How does a small protein hold on to a surface where greasy side chains sit among positive charges? This site on bacterial peptide deformylase mixes the two across its helices and strands, so a partner has to cover nonpolar patches while accommodating lysine and arginine. The binder here is a 73-residue minibinder. All structures are computed, and every verdict on binding comes from a prediction about the interface, not from a measurement.

The target sequence: MRCQGGDRDGSRRGDSEMIQLFQYPHLTLMQTSTPWTQDDSINGYDDIEKFENDFIDLMIAEKGMGLAANQIGITKRFFAIGHSSFDTFKNHAIIWNPQVINFSEDKVIDVEGCLSFKGIWLKVERPSIVEVKYETTQGETKFAKLTGMESKCFQHECDHLEGITFNKRVSKLRWEMANKKSK

The starting binder: MKLTPAQENRAKIIELLEDIIIDSKLLIEALKKGPGDKNLFLQKFYSDEIKDSPEYIPIFYKKYKRSLKEEGQ

A model of the two together, with the target as the first chain:
């Protein structure tokens, strides 16, 4: 998910030239991702920690607060998340095999951008609070309650792993207007 | 259930009007919070939405009236 203006996290740099960020309507964005297991590897990487650093560096360089694996052509259930304004993910992390286990009934409207939709911002309504389950790089299972932009970001990235891009969360009319304006 | 063209164009006008109300409320909230990089971004976003959405209403209203005539109403 793209950072809104005034983002101060974008100073980290790395060599991410081997990782390509795909733009809508690239077909991998519409694919459902499969669980990550111990038998899985990342093509071109012998060291998973180097991949994680390069993936996070790509997100930061693109001024994102979230980036899903299928946005770079990997149809596995993981994403990067982090921003200085977040409570749980203040430090950038890779989230493996995420699951939203509870959605609040209360919903909020806020503005979203996506790194796979250059120049497009949409007003999206989502549950305000989520309870989540995920795995760390070390294989530890974690639970968290997320609010605000952190909640919105986690849900946006989980949608990517289901092949749901954020334009599917608004009316066809609003999507067509935003898409036309961006050209 | 499938909407007729007149019903579709009427529904688009209503959606745009409802969005203008929501965008106006959200712009008011952002303005009350004052300056700040995120608040300035939201102020500009909602201000542009309020500017742009009404431009579509006359277009859909003409289509609505044309569709009513073609549907015998």
């Amino acid at each position: 998910m793209r950072c809104q203006g005034g983002d101060r996290d974008g100073s980290r740099r790395g060599d991410s030239e081997m990782i390509q960020l795909f733009q809508y309507p690239h077909l991998t964005l519409m694919q459902t991702s499969t669980p990550w297991t111990q038998d899985d590897s990342i093509n071109g990487y012998d060291d998973i920690e180097k991949f994680e650093n390069d993936f996070i560096d790509l997100m930061i360089a693109e001024k994102g607060m979230g980036l899903a694996a299928n946005q770079i052509g990997i149809t596995k259930r993981f994403f990067a998340i982090g921003h200085s304004s977040f409570d749980t993910f203040k430090n950038h992390a890779i989230i493996w095999n995420p699951q939203v286990i509870n959605f609040s009934e209360d919903k909020v409207i806020d503005v979203e951008g996506c790194l796979s939709f250059k120049g497009i911002w949409l007003k999206v309504e989502r549950p305000s609070i989520v309870e989540v389950k995920y795995e760390t790089t070390q294989g530890e299972t974690k639970f968290a309650k997320l609010t605000g932009m952190e909640s919105k970001c986690f849900q946006h990235e989980c949608d990517h792993l289901e092949g749901i891009t954020f334009n599917k969360r608004v009316s066809k009319l609003r999507w067509e207007m935003a898409n036309k304006k961006s050209k | 259930m499938k909407l007729t063209p007149a019903q579709e164009n009427r529904a688009k006008i209503i959606e745009l009007l409802e969005d203008i109300i929501i965008d106006s409320k959200l712009l008011i909230e952002a303005l009350k919070k004052g300056p700040g990089d995120k608040n300035l971004f939201l102020q500009k976003f909602y201000s542009d939405e309020i500017k742009d959405s009404p431009e579509y209403i006359p277009i859909f209203y003409k289509k609505y009236k044309r569709s009513l005539k073609e549907e015998g109403q």

Each mutant changes the binder and is compared with the template, meaning the best design up to that point. Residues numbered above 100 belong to the target, as do Gln4, Gly5 and Gly6; the others named are the binder's.

## Position 41

Is predicted binding worse or better with leucine in place of Phe41? Worse. From the binder's second helix, the phenylalanine lies against the target's Gln4, Val111 and Trp121, whereas leucine reaches only Gln4. The broad aromatic ring probably covers a strand surface that the smaller side chain cannot span.

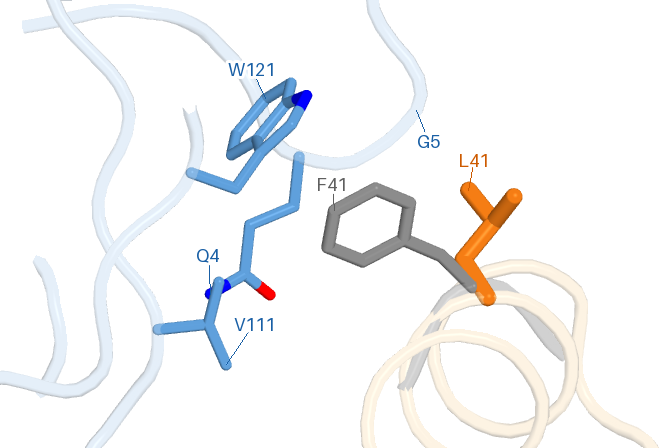
Leucine in place of Phe41, with the old side chain gray, the new one orange and the target's Gln4, Gly5, Val111 and Trp121 blue. Only one of the repeated predictions is pictured each time, with dashes for its possible hydrogen bonds; the description keeps to bonds found in a majority of the models.

## Position 52

Does the binder gain or lose predicted affinity with tyrosine in place of Asp52? It loses a great deal. This second-helix aspartate forms a salt bridge with the target's Lys181, and the mutant cannot be placed on the target with confidence. Losing the charge, adding a bulky ring or both could be responsible.

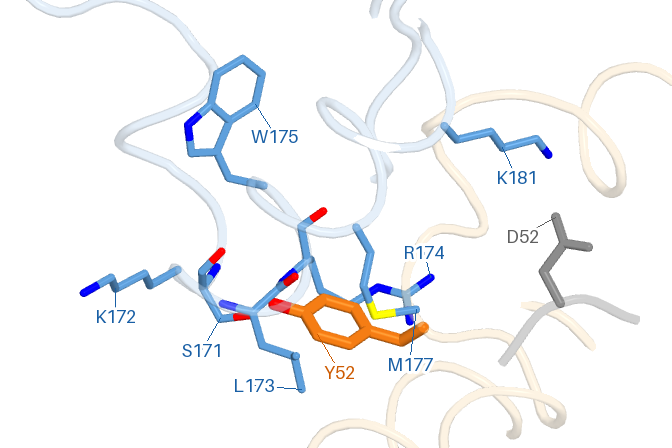
Tyrosine in place of Asp52, laid onto the template's pose, with target residues including Arg174, Met177 and Lys181.

## Positions 15 and 42

Would tyrosine in place of Glu15, with arginine in place of Leu42, leave the binder binding any differently? Yes, much more weakly in the prediction, with no reliable arrangement on the target. In the template, Glu15 on the first helix hydrogen-bonds to Ser171 and rests against Leu173, while Leu42 on the second covers Val111. Arginine seems a poor partner for valine, but the two changes cannot be judged separately.

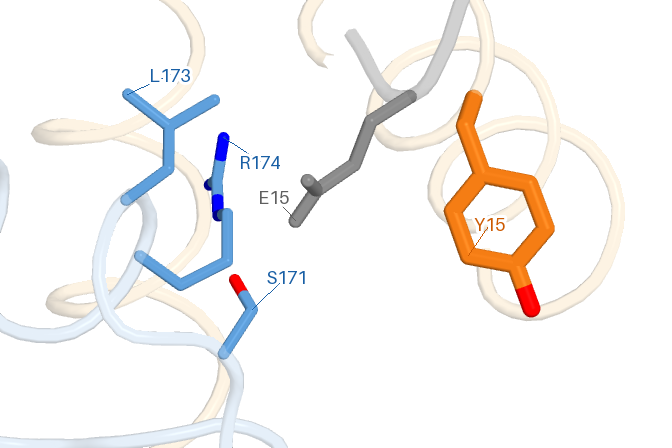
Tyrosine in place of Glu15, laid onto the template's pose, with the target's Ser171, Leu173 and Arg174.

## Aspartate at position 26

Is it true that aspartate in place of Leu26 would favor binding? No, it is predicted to disfavor it. The leucine, on the first helix, only grazes the target's Ile109 and Lys123. Aspartate makes no lasting contact, and the binder's Asp19 loses its salt bridge with Lys123. Another acid here may disturb the nearby charge pairing.

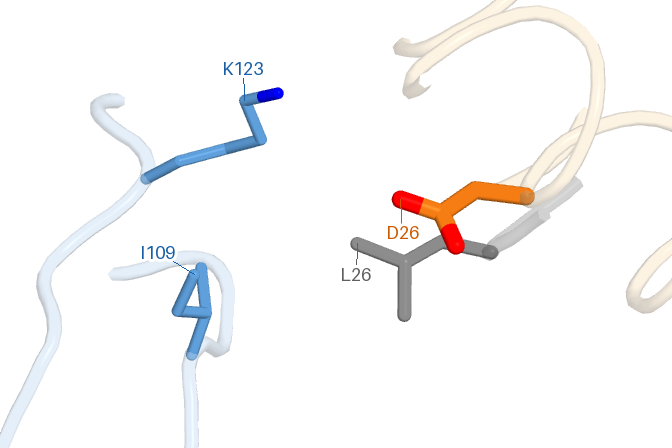
Aspartate in place of Leu26, with the target's Ile109 and Lys123.

## Methionine at position 26

Is modelled binding worse or better with methionine in place of Leu26? Neither; it is about the same. Methionine gives up leucine's faint contacts. Elsewhere, Glu49 gains a salt bridge with the target's Lys123, and Glu15 slips off Leu173. A flexible nonpolar residue of similar size appears acceptable at this edge, and the template keeps its leucine.

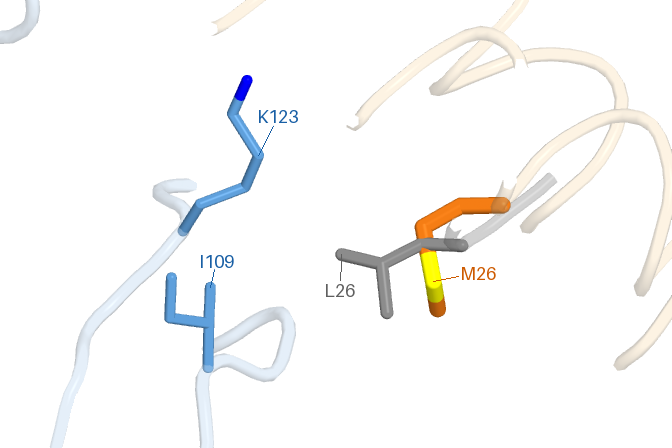
Methionine in place of Leu26, with the target's Ile109 and Lys123.

## Positions 35 and 54

Is affinity expected to rise or fall with alanine in place of both Pro35 and Pro54? It is expected to rise, and this mutant becomes the template. Position 35 lies in a loop and position 54 in the second helix, and neither holds a steady contact with the target before or after. Asp52, however, now nestles against Lys181 as well as pairing with its charge.

Alanine restores a backbone hydrogen-bond donor that proline lacks, so it may help the helix settle. That is an inference, and neither change can take the credit alone.

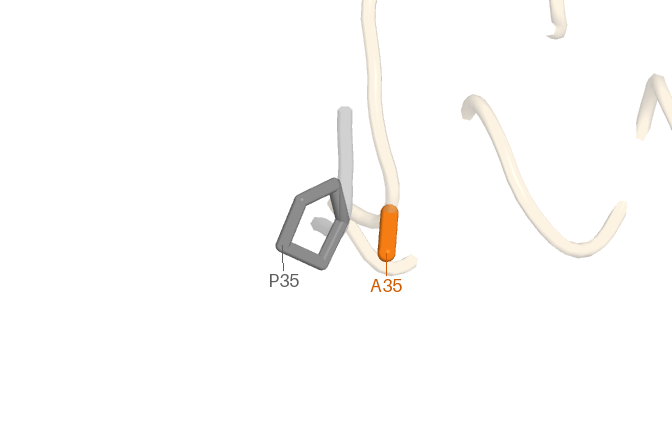
Alanine in place of Pro35, with no target residue near enough to be drawn.

## Position 30

Would glutamine in place of Ala30 make any difference to predicted binding? No, essentially none. Neither side chain engages the target from this spot on the first helix, which probably explains the tolerance. Phe41 trades its contact with Val111 for one with Gly5, and the template stays as it is.

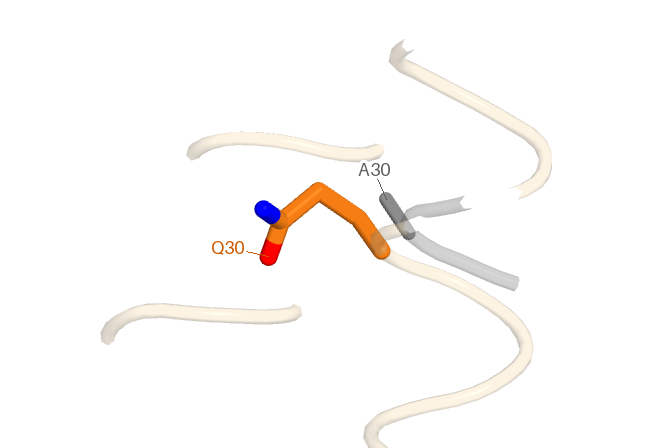
Glutamine in place of Ala30, with no target residue within drawing range.

## Positions 45 and 53

True or false: would leucine in place of Phe45, together with tryptophan in place of Ser53, favor binding? False; the pair is predicted to disfavor it strongly. Both sit on the second helix. Leucine keeps the phenylalanine's contacts with Val111 and Trp121 but misses Lys123. Tryptophan leans on Met177, giving up the serine's hydrogen bond to Arg174.

Although Glu49 gains a salt bridge with Lys123, Phe41 and Leu42 both leave Val111, and Phe60 leaves Leu173. Such scattered losses suggest that the whole helix sits differently, through either change or both.

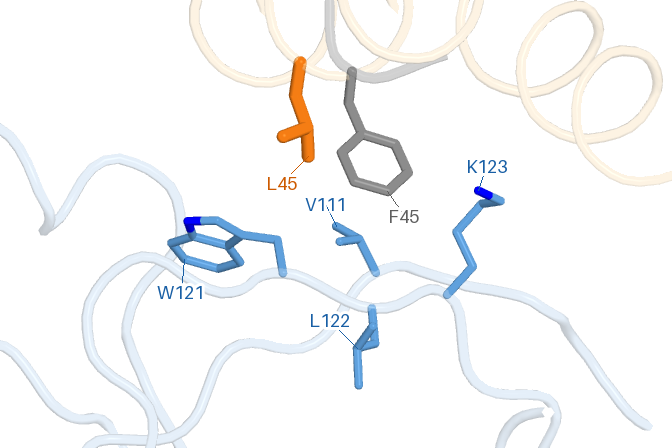
Leucine in place of Phe45, with the target's Val111, Trp121, Leu122 and Lys123.

## Position 53

Does the prediction come out worse or better with leucine in place of Ser53? Far worse. Leucine presses against the target's Arg174 and Met177 but cannot form the serine's hydrogen bond to the arginine. New contacts from Phe41 to Gly5 and from Glu49 to Lys123 do not compensate. Like the tryptophan mutant, this one suggests that the position needs a small polar group more than added nonpolar surface.

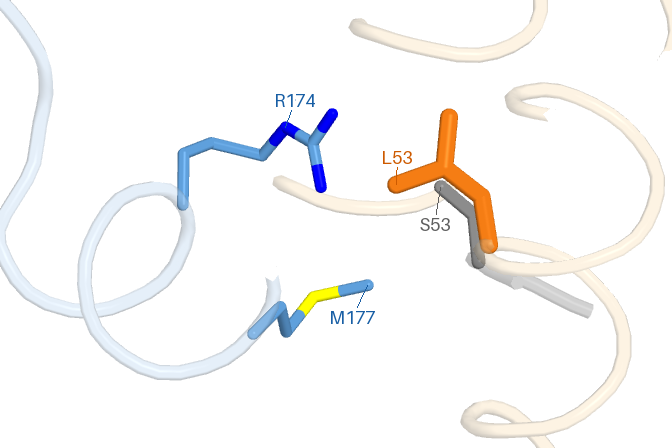
Leucine in place of Ser53, with the target's Arg174 and Met177.

## Position 15

Does valine in place of Glu15 gain or lose the binder affinity? It loses affinity in the model. The hydrogen bond to the target's Ser171 disappears and the contact with Leu173 dwindles to a brush, although Glu49 now rests against Arg174. Glutamate probably suits this spot because its carbon chain can lie along the leucine while its tip accepts a hydrogen bond.

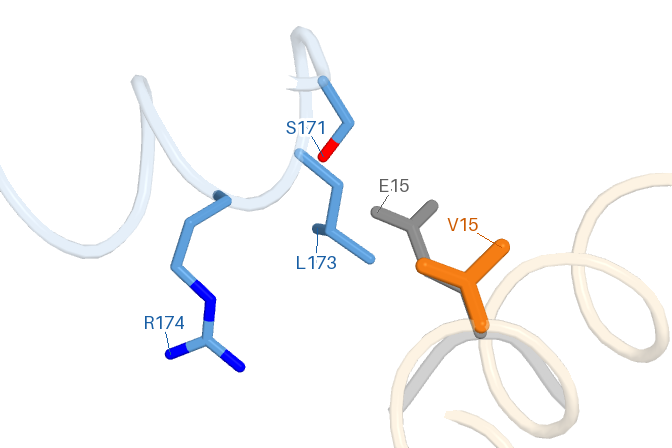
Valine in place of Glu15, with the target's Ser171, Leu173 and Arg174.

## Position 16

Would the binder behave any differently with lysine in place of Leu16? Yes, it is predicted to bind much more weakly, and the model finds no convincing way to dock it. From the first helix, leucine fits against the target's Leu173 and Met177. Lysine would bring a charge into that greasy patch, close to the like charge of Arg174, which is a plausible cause.

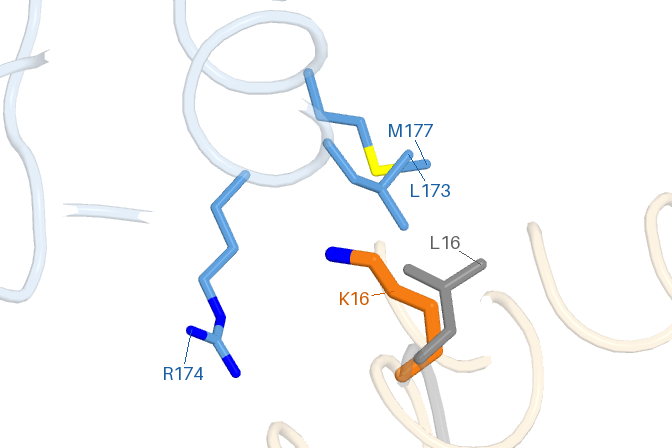
Lysine in place of Leu16, with the target's Leu173, Arg174 and Met177.

## Glutamine at position 23

Is it true that glutamine in place of Asp23 would help binding? No, it is expected to hurt badly. The aspartate, on the first helix, forms a salt bridge with the target's Lys123, whereas glutamine merely lies against that lysine. The change both removes a charge and lengthens the side chain, and this mutant alone cannot say which matters.

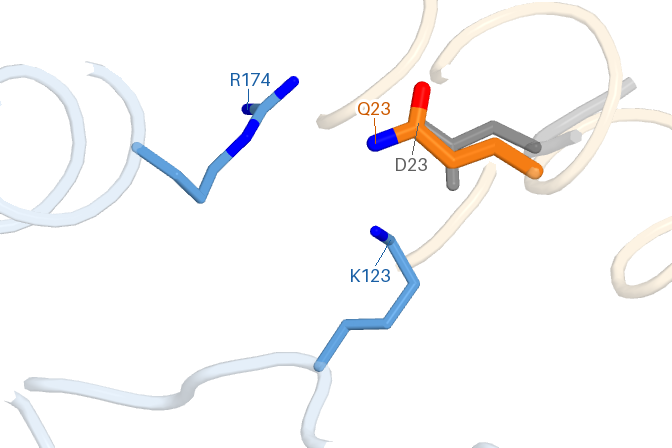
Glutamine in place of Asp23, with the target's Lys123 and Arg174.

## Tryptophan at position 26

Is computed binding worse or better with tryptophan in place of Leu26? Worse. Despite its size, the ring only skims the target's Ile109 and loses leucine's light touch on Lys123. Asp23 and Glu49 gain contacts with Lys123, while Phe41 leaves Val111. These shifts do not clearly explain the result, but with aspartate also worse and methionine neutral, a medium-sized nonpolar residue seems to fit best.

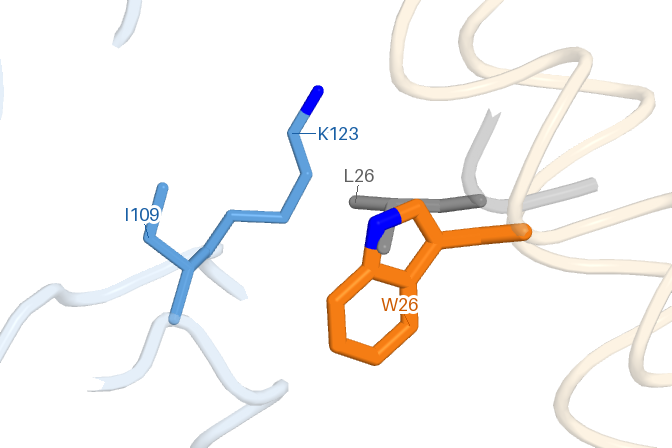
Tryptophan in place of Leu26, with the target's Ile109 and Lys123.

## Positions 15 and 23

Does predicted affinity rise or fall with arginine in place of Glu15 and glutamate in place of Asp23? It falls sharply. Arginine hardly reaches the target's Ser171 and gives up both the hydrogen bond there and the contact with Leu173. The new glutamate keeps the salt bridge with Lys123, lies along that residue and also pairs with Arg174. Leu26 meets Ile109, and Tyr46 meets Lys123.

Added contacts thus do not guarantee a better prediction. The charge reversal at position 15, the extra length at position 23 or both may outweigh them.

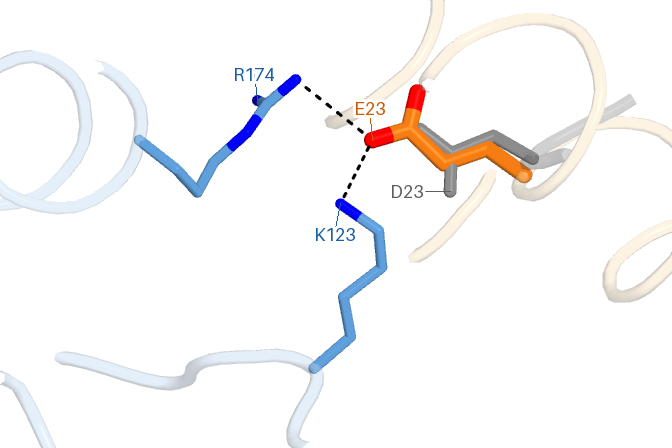
Glutamate in place of Asp23, with the target's Lys123 and Arg174.

## Positions 12 and 16

Would glutamate in place of Lys12, with threonine in place of Leu16, alter binding? Yes, modelled binding is far weaker, and the binder's placement becomes uncertain. Both original residues rest on the target's Leu173 from the first helix, and Leu16 also covers Met177. Threonine, like lysine before it, makes position 16 more polar and may leave that patch poorly covered, though the change at position 12 could contribute too.

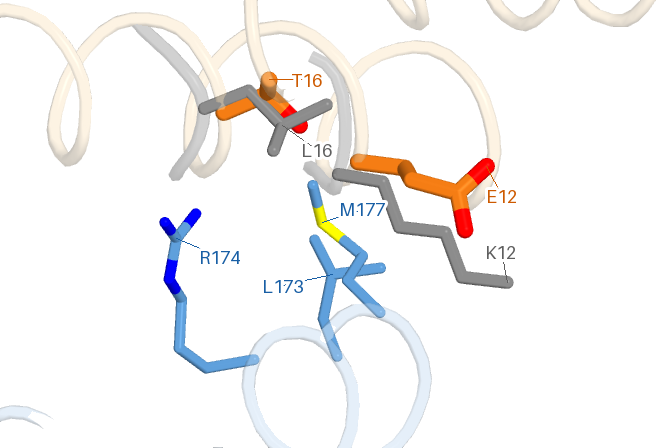
Threonine in place of Leu16 and glutamate in place of Lys12, with the target's Leu173, Arg174 and Met177.

## Positions 45 and 52

True or false: would aspartate in place of Phe45 and glutamate in place of Asp52 favor binding? False; they are predicted to weaken it greatly, leaving no trustworthy model of the complex. Aspartate puts a small charged group where a ring covers the target's Val111, Trp121 and Lys123. Glutamate keeps the charge that pairs with Lys181 but lengthens its reach. The lost ring is the likelier cause on chemical grounds, but neither change is tested alone.

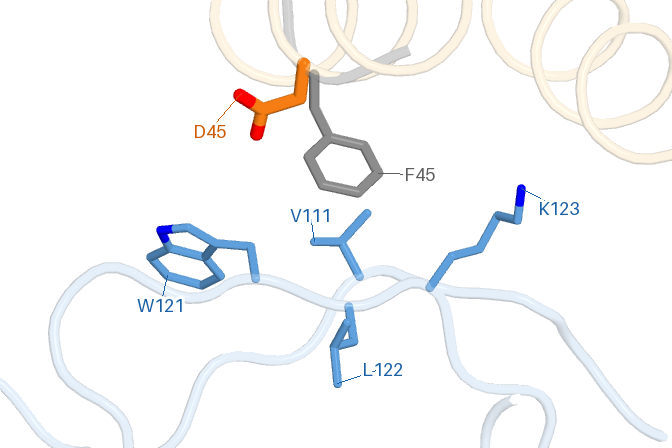
Aspartate in place of Phe45, laid onto the template's pose, with the target's Val111, Trp121, Leu122 and Lys123.

## Serine at position 23

Is predicted binding worse or better with serine in place of Asp23? Better, and this mutant becomes the template. A hydrogen bond to the target's Lys123 replaces the salt bridge. That lysine also gains a salt bridge from Glu49 and a contact from Tyr46, while Phe41 exchanges Val111 for Gly5.

Charge at position 23 therefore appears dispensable. Since the mutants with the longer glutamine and glutamate both fare poorly, a short polar side chain may be what matters. The Glu49 bridge also appears in weaker mutants, so it cannot explain the gain by itself.

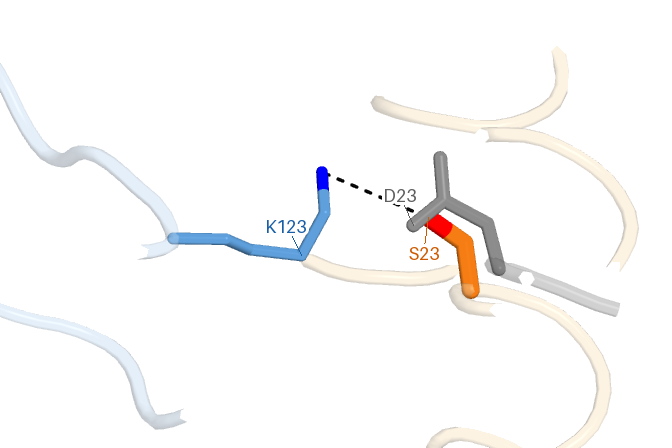
Serine in place of Asp23, with the target's Lys123.

## Positions 38 and 60

Does the binder gain or lose affinity with glutamate in place of Lys38 and tyrosine in place of Phe60? It is predicted to lose affinity. Both are on the second helix. Lysine lies against the target's Gln4, a contact that glutamate does not keep, while tyrosine rests on Leu173 just as phenylalanine does. The visible loss is at position 38, but the added hydroxyl at position 60 may also carry a cost.

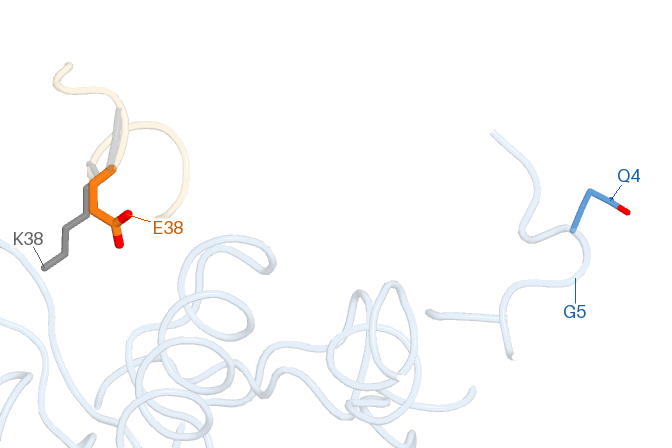
Glutamate in place of Lys38, with the target's Gln4 and Gly5.

## The resulting design

The best design overall carries alanine in place of Pro35 and Pro54, and serine in place of Asp23. It is predicted to bind far better than the starting binder, through a confidently modelled interface.

Its sequence: MKLTPAQENRAKIIELLEDIIISSKLLIEALKKGAGDKNLFLQKFYSDEIKDSAEYIPIFYKKYKRSLKEEGQ

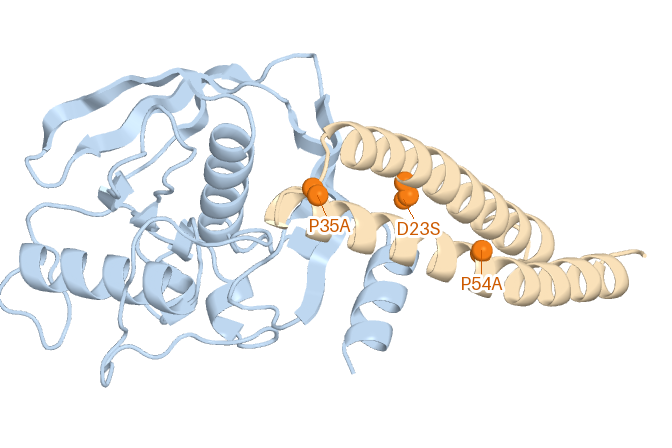
The whole final complex, with the target pale blue, the binder pale orange and the side chains that differ from the start as orange spheres.

## What does this target want from a binder?

The predictions favor nonpolar cover for two patches. On the target's strands, Phe41 and Phe45 lay aromatic rings against Trp121, while Leu42, Phe45 and Tyr46 cover Val111. On its helical patch, Leu16 spans Leu173 and Met177, with Lys12 and Phe60 beside the leucine and Tyr56 beside the methionine. Single changes support a ring at position 41 and a nonpolar residue at position 16; the case for the others rests on contacts or paired changes.

Around those patches, the models favor acids facing the target's positive charges: Asp19 and Glu49 toward Lys123 and Arg174, and Asp48 and Asp52 toward Lys181. They also favor well-placed hydrogen bonds, from Glu15 to Ser171 and from the small Ser23 and Ser53 to Lys123 and Arg174. Away from the interface, alanines at positions 35 and 54 are preferred, as a pair, to prolines.

The predictions argue against a smaller side chain at position 41, a positive charge at 16, valine at 15, longer side chains at 23, bulk at 52 or 53, and an acid or a large ring at 26.